The target is the S-adenosylmethionine decarboxylase proenzyme from Actinomyces.

Target sequence: MSAVSLCSVSYKISGAEPHALNDLPTVESILLDAAWEAGLTAVSTAHHRFEPQGLSAVIILSESHIAAHTWPESGDGYVTLTSCRTLTPAQIEAVGEMVRRRLRARHVISSGTTL

Starting minibinder: QFEDVFEDMKRKLSRLKKLNLSEELKEILDELESRLEKFEKKFIEFENGEGGGDDGISEEEFEEEFREFMFEMYFDLQYILQQYKEQKKQEQQQ

Predicted structure:
């Protein structure tokens, strides 16, 4: 197999604070915290603000990325994290709990794949 | 919202201070603490309306400064942690 593996984790967010989901600094800080918990280094960012509301934001990592997409009107969002390292279950859970806390979300559920 | 980020950064700094860091890494950590304290003071002045005077900045400009500050802090915090882990890996090989 290839020397490079892929770990991908998706977090589905529901019941989150609409204001937080539409605040770019807040969303970006969540992505940076996710990189921190996963032991990954952020090197750049990009984003798009939608009308009338909603965000897409990406943190570029050294060899991967973390992205968020939000729907403040319904309190929903998701975060996708990719890594060239396998994340432990503890790391996956820590990221999910951080996301839930920071967004005051009712639920955050995750699913991961390793290739 | 900015306040949550400051609190989370302070927690990260506190956790790193508990590690047995090299003197070089301790100096970097002290600088990061100073940067955080300085920016937090700037935020308080901005919130109190002091940043809106002749030399003040707009809310949009402050937001951009905050985002740059945040990115740089996270980069340097992660650098410290990575260097510490490399140090421990080398010590275990001895």
């Amino acid at each position: 197999m290839s020397a490079v593996s892929l770990c991908s984790v998706s977090y589905k967010i529901s019941g989150a604070e609409p204001h937080a989901l539409n605040d770019l600094p807040t969303v970006e800080s969540i992505l940076l915290d996710a990189a921190w918990e996963a032991g990954l280094t952020a090197v750049s960012t990009a984003h798009h603000r939608f009308e009338p509301q909603g965000l897409s934001a990406v943190i570029i990592l050294s060899e991967s990325h973390i992205a968020a997409h939000t729907w403040p009107e319904s309190g929903d969002g998701y975060v996708t994290l990719t890594s060239c390292r396998t994340l432990t279950p503890a790391q996956i859970e820590a990221v999910g709990e951080m996301v839930r806390r920071r967004l005051r979300a009712r639920h955050v559920i995750s699913s991961g794949t390793t290739l | 919202q900015f306040e949550d980020v400051f609190e989370d950064m302070k927690r990260k700094l506190s956790r790193l201070k508990k590690l047995n860091l090299s003197e070089e890494l301790k100096e970097i950590l002290d600088e990061l603490e100073s940067r955080l304290e300085k920016f937090e003071k700037k935020f308080i002045e901005f919130e109190n309306g002091e940043g809106g005077g002749d030399d003040g900045i707009s809310e949009e400009e402050f937001e951009e400064e905050f985002r740059e500050f945040m990115f740089e802090m996270y980069f340097d915090l992660q650098y410290i942690l990575q260097q510490y882990k490399e140090q421990k890996k080398q010590e275990q090989q001895q």

Every structure and every effect on binding that we discuss is computed, not measured.

## Mutant 1

We begin with two substitutions in the binder, Gln1 to Ser and Phe71 to Leu. Gln1 touches target Asp23 and hydrogen-bonds to Thr26, while Phe71, in the binder's third helix, lies across target residues Ala42 to Thr45.

Predicted binding is essentially unchanged, so the starting design remains the current lead. Ser1 makes backbone hydrogen bonds to target Asp23 and Thr26, and Leu71 covers the old stretch except Ala42. Either both substitutions matter little, or they cancel.

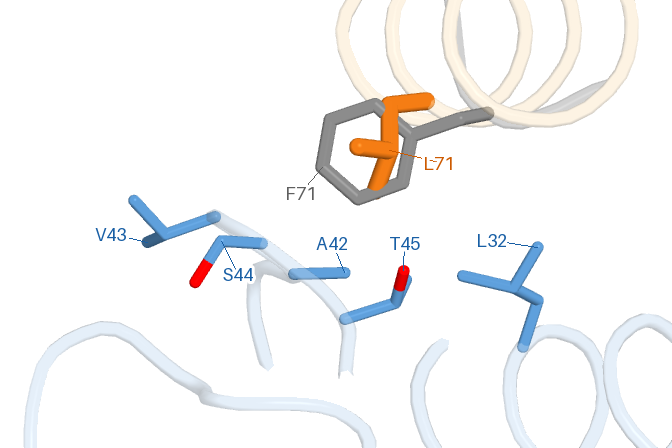
Phe71 to Leu beside target Leu32 and Ala42 to Thr45, with the old side chain gray, the new one orange and target residues blue. Only one of the repeated predictions is pictured each time, with dashes for its possible hydrogen bonds; the text follows the consensus of the predictions, so the two can differ.

## Mutant 2

Next is Leu16 to Lys, in the binder's first helix, where the leucine rests against target Trp36.

This is a much poorer predicted binder. Lys16 still reaches the tryptophan, though binder Met70 and Gln78 each lose a contact. Perhaps a charge is unwelcome in this nonpolar spot.

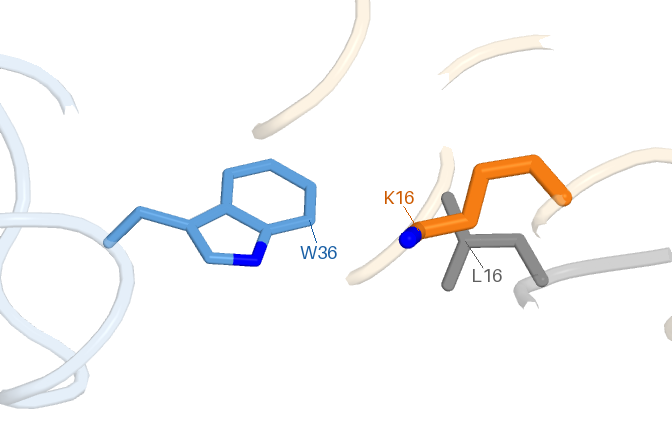
Leu16 to Lys beside target Trp36.

## Mutant 3

Now we take Glu63 to Asn and Phe75 to Ala, both in the third helix. Glu63 touches target Pro25 and forms a salt bridge with Arg49; Phe75 leans on target Thr41.

The pair makes a poorer predicted binder. Asn63 keeps the proline contact but has no charge for the salt bridge, and Ala75 finds no steady partner. Either loss could be responsible.

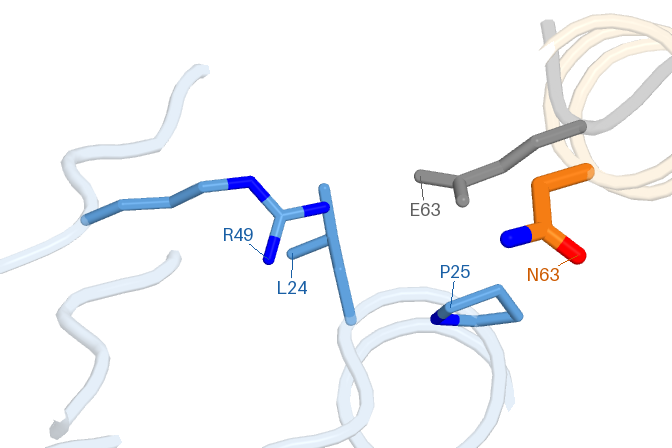
Glu63 to Asn with target Leu24, Pro25 and Arg49.

## Mutant 4

We return to the leucine beside target Trp36, with Leu16 to Trp.

Again we get a far poorer predicted binder. Trp16 touches the target tryptophan, but binder Met70, Phe75 and Gln78 all give up contacts. Since both a charged and an aromatic replacement keep the local contact, that contact doesn't explain the results. Leucine's size and shape may help the binder's helices sit together.

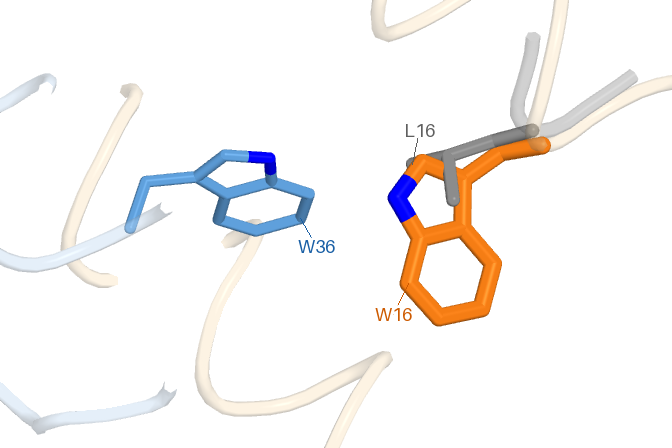
Leu16 to Trp beside target Trp36.

## Mutant 5

Here the substitutions are Phe66 to Leu and Gln78 to Asn. Phe66 sits on target Pro25. Gln78 contacts target Trp36, Gly39, Leu40 and Thr41, and hydrogen-bonds to the Leu40 backbone.

The mutant is neither a better nor a poorer predicted binder, and we keep the current lead. Leu66 still covers the proline, while the shorter Asn78 trades the old contacts for a hydrogen bond to target Thr41. Apparently a smaller side chain of similar chemistry can serve at each site.

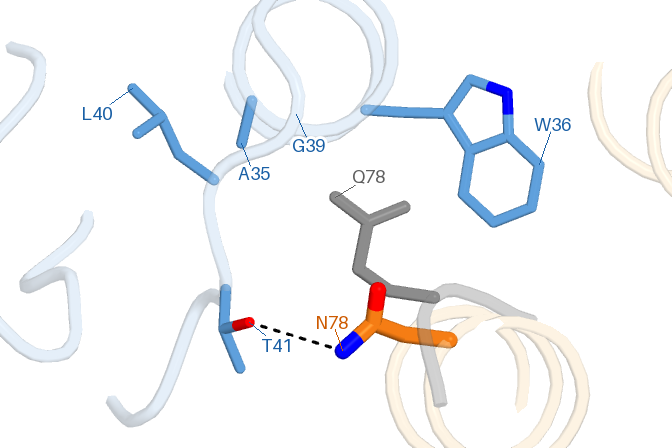
Gln78 to Asn with target Ala35, Trp36, Gly39, Leu40 and Thr41.

## Mutant 6

Consider Glu63 to Met together with Tyr74 to Leu. Glu63 contacts target Pro25 and Arg49. Tyr74 lies against Leu32 and Asp33 on a target helix, hydrogen-bonding to the aspartate.

The result is a much poorer predicted binder, whose position on the target is too uncertain for us to read contacts. Two polar interactions become impossible at once, which may be the cause, but we cannot separate them.

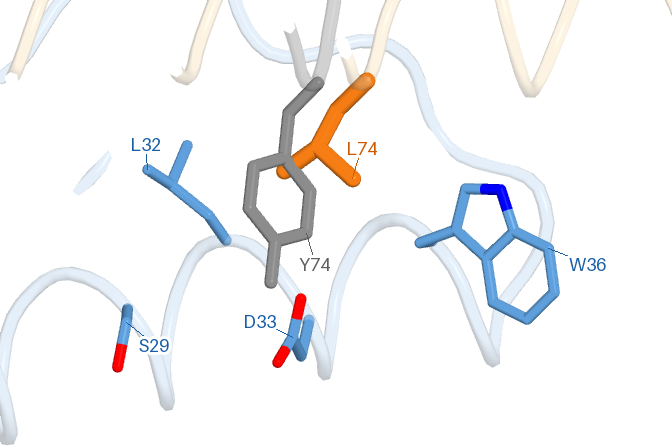
Tyr74 to Leu with target Ser29, Leu32, Asp33 and Trp36.

## Mutant 7

This mutant combines Lys12 to Val with Met70 to Trp. Lys12, in the first helix, forms a salt bridge with target Asp33 and lies against Trp36. Met70 nestles among target Glu28, Ser29 and Leu32.

It is a far poorer predicted binder, and it docks differently, with Val12 on target Thr82 and Trp70 on target His69. Losing the salt bridge, crowding the methionine's site, or both may have dislodged it.

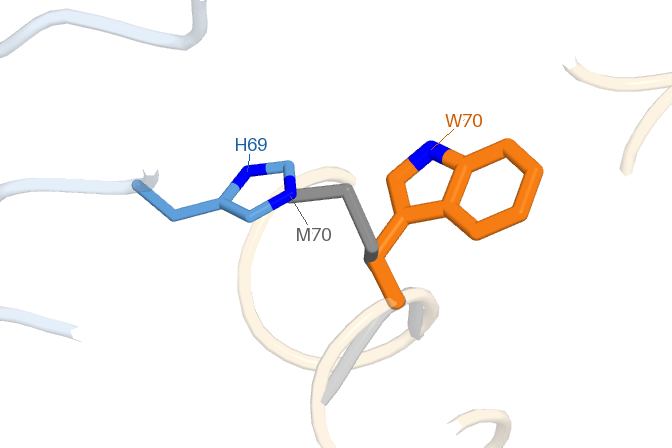
Met70 to Trp with target His69, the two binders superimposed.

## Mutant 8

Now Lys12 to Trp, on its own, replaces the binder's partner for target Asp33 and Trp36.

That one substitution gives a much poorer predicted binder, with no reliable placement. Lysine probably suits this site because its carbon chain can lie along the target's ring while its charged tip meets the aspartate. Tryptophan is bulkier and uncharged.

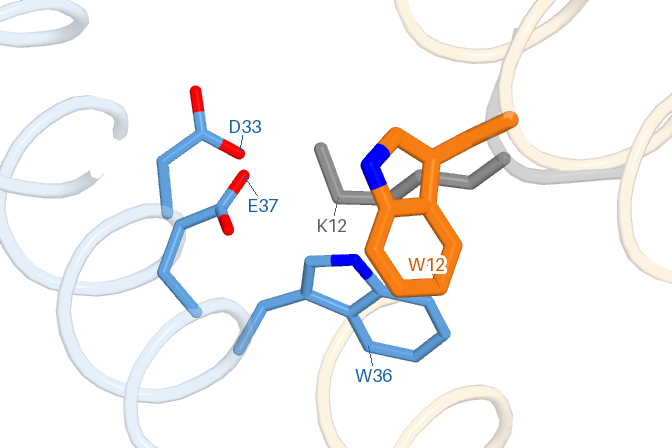
Lys12 to Trp with target Asp33, Trp36 and Glu37, the two binders superimposed.

## Mutant 9

We try Phe75 to Val, where the binder's ring touches target Thr41.

The mutant is about as good a predicted binder as the current lead, which stays. Val75 touches neighboring target Ala42 instead, suggesting that modest nonpolar contact with this loop is enough.

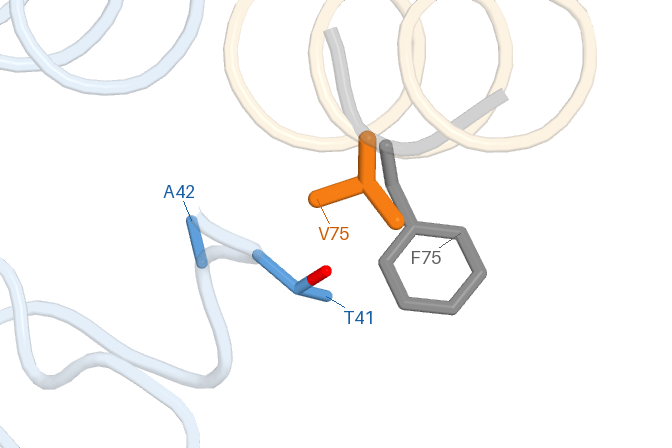
Phe75 to Val with target Thr41 and Ala42.

## Mutant 10

Next comes Phe71 to Leu alone, replacing the ring that spans target Ala42 to Thr45.

We get a better predicted binder, and it becomes the current lead. Leu71 only grazes target Glu28, Leu32 and Thr45, but the interface shifts around it. Binder Tyr74 leaves target Asp33 and hydrogen-bonds to the Leu32 backbone, binder Asp4 reaches target Arg102, and binder Leu16 leaves Trp36. The smaller side chain may let the helix settle more comfortably. In the first mutant, Ser1 perhaps offset this benefit.

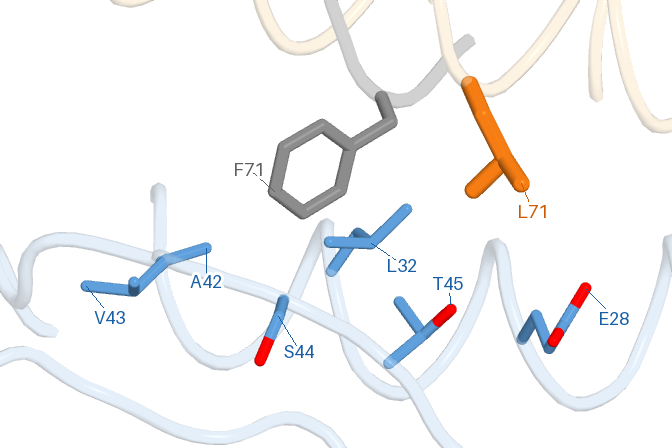
Phe71 to Leu with target Glu28, Leu32 and Ala42 to Thr45.

## Mutant 11

With Leu71 in place, we take Lys12 to Ser and Phe75 to Ser. Lys12 engages target Asp33 and Trp36, and Phe75 now rests on target Ala42 and Val43.

This is a far poorer predicted binder, and no dependable docking emerges. Serine supplies neither a positive charge nor much nonpolar surface. The result fits the earlier sensitivity of position 12, though position 75 may contribute.

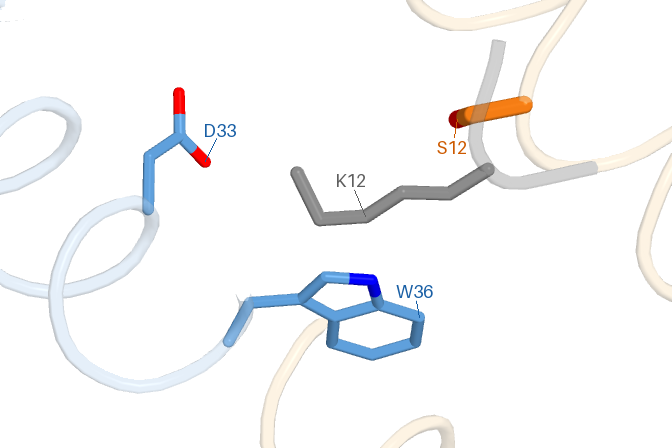
Lys12 to Ser with target Asp33 and Trp36, the two binders superimposed.

## Mutant 12

Now we pair Arg67 to Gln with Phe75 to Leu. Arg67, in the third helix, touches target Leu24, forms a salt bridge with Glu28 and hydrogen-bonds to His47. Phe75 covers target Ala42 and Val43.

Together they yield a much poorer predicted binder. Gln67 merely touches the glutamate, and Leu75 just brushes Ala42. Because valine was tolerated at 75 in the starting design, the lost arginine is the likelier cause, but it isn't tested alone.

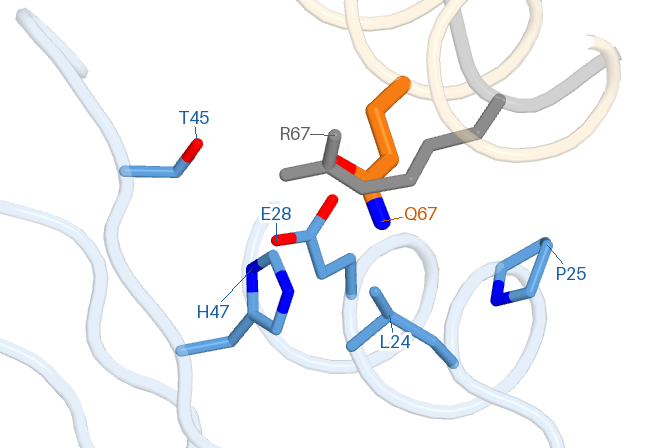
Arg67 to Gln with target Leu24, Pro25, Glu28, Thr45 and His47.

## Mutant 13

Further along that helix we make Gln82 to Asp. The glutamine hydrogen-bonds to target Thr41.

The mutant is a poorer predicted binder. Asp82 hardly reaches the threonine and the hydrogen bond is gone, plausibly because aspartate is shorter and cannot donate one.

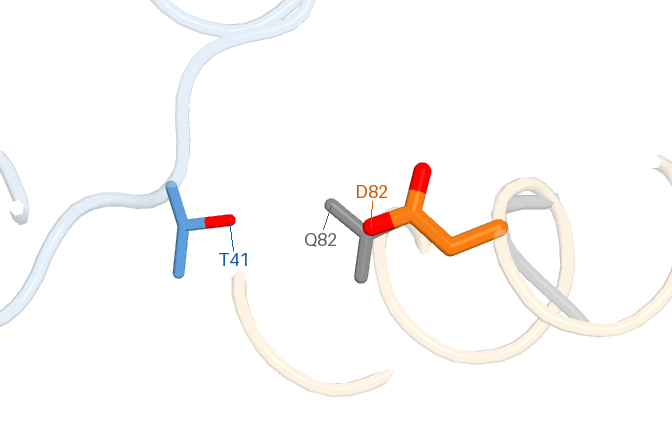
Gln82 to Asp with target Thr41, the two binders superimposed.

## Mutant 14

Here we have Tyr74 to Ile. In the current lead, the tyrosine lies against target Leu32 and Trp36 and hydrogen-bonds to their backbone.

A poorer predicted binder results. Ile74 retains only the Trp36 contact, and binder Arg67 loses target Leu24 and His47. Like the leucine tried earlier, isoleucine lacks the ring and hydroxyl that seem to anchor tyrosine here.

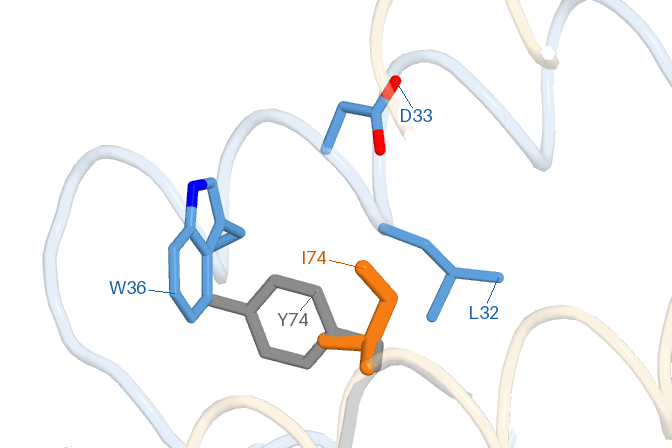
Tyr74 to Ile with target Leu32, Asp33 and Trp36, the two binders superimposed.

## Mutant 15

In the first helix we combine Val5 to Ile with Asp8 to Ser. Val5 touches target Ser29, and Asp8 sits near the similarly charged target Asp33.

This is a better predicted binder and takes over as the current lead. Ile5 reaches target Pro25 as well as Ser29, and Ser8 hydrogen-bonds to Asp33. Added packing and relief of repulsion are both plausible contributors. The gain comes even though binder Glu63 loses its salt bridge to target Arg49.

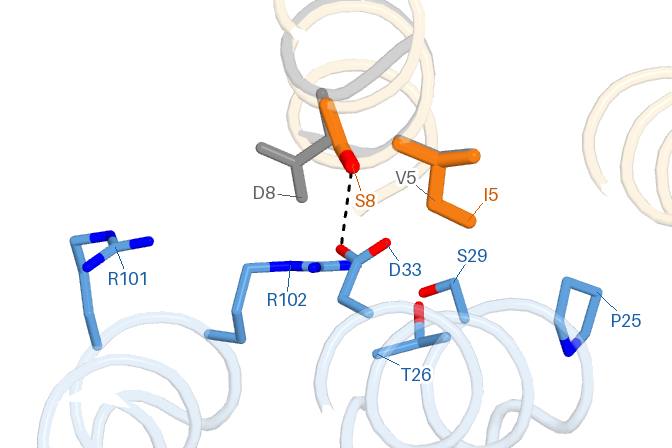
Val5 to Ile and Asp8 to Ser with target Pro25, Thr26, Ser29, Asp33, Arg101 and Arg102.

## Mutant 16

We turn to Asp4 to Asn and Leu77 to Gly. Asp4 touches target Arg102 and forms a salt bridge with Arg104; Leu77 rests on target Trp36.

These make a poorer predicted binder. Asn4 keeps the Arg102 contact without the salt bridge, and Gly77 scarcely meets the tryptophan. Glycine may also loosen the helix, but we can't apportion the loss.

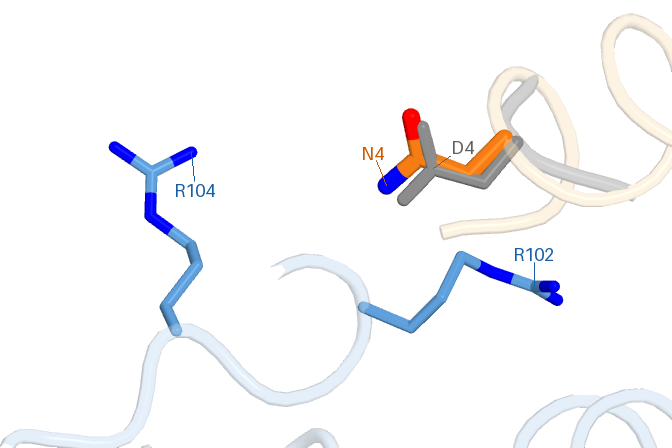
Asp4 to Asn with target Arg102 and Arg104.

## What the predictions favor

The best predicted binder overall is mutant 15, which carries Val5 to Ile, Asp8 to Ser and Phe71 to Leu.

Its sequence: QFEDIFESMKRKLSRLKKLNLSEELKEILDELESRLEKFEKKFIEFENGEGGGDDGISEEEFEEEFREFMLEMYFDLQYILQQYKEQKKQEQQQ

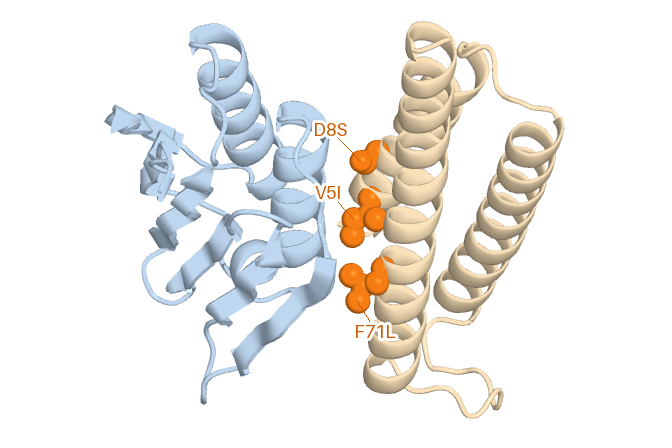
The whole complex, with the target pale blue, the binder pale orange and side chains that differ from the start as orange spheres.

The predictions favor a binder that covers the target helix running from Pro25 to Glu37. Around target Trp36, that means tyrosine at binder position 74, for packing and backbone hydrogen bonds, with leucines at 77 and 81. Target Pro25 takes nonpolar partners, here binder Phe2, Ile5, Phe66 and Met70.

The acidic side chains along that helix are matched by positive charges: binder Lys12 for target Asp33, binder Arg15 for Glu37, and binder Arg67 for Glu28. The evidence is strongest for Lys12. A small hydrogen-bonding residue appears to suit binder position 8, and an acidic one at 4 pairs with target Arg104.

Toward the target's loop and strand from Thr41 to Thr45, the predictions prefer leucine to phenylalanine at binder position 71, accept phenylalanine or valine at 75, and prefer glutamine to aspartate at 82.

They argue against removing the charge at 12, putting lysine or tryptophan at 16, and making 74 aliphatic. Less certainly, since these substitutions came in pairs, they discourage an acid at 8, glutamine at 67, tryptophan at 70 and glycine at 77.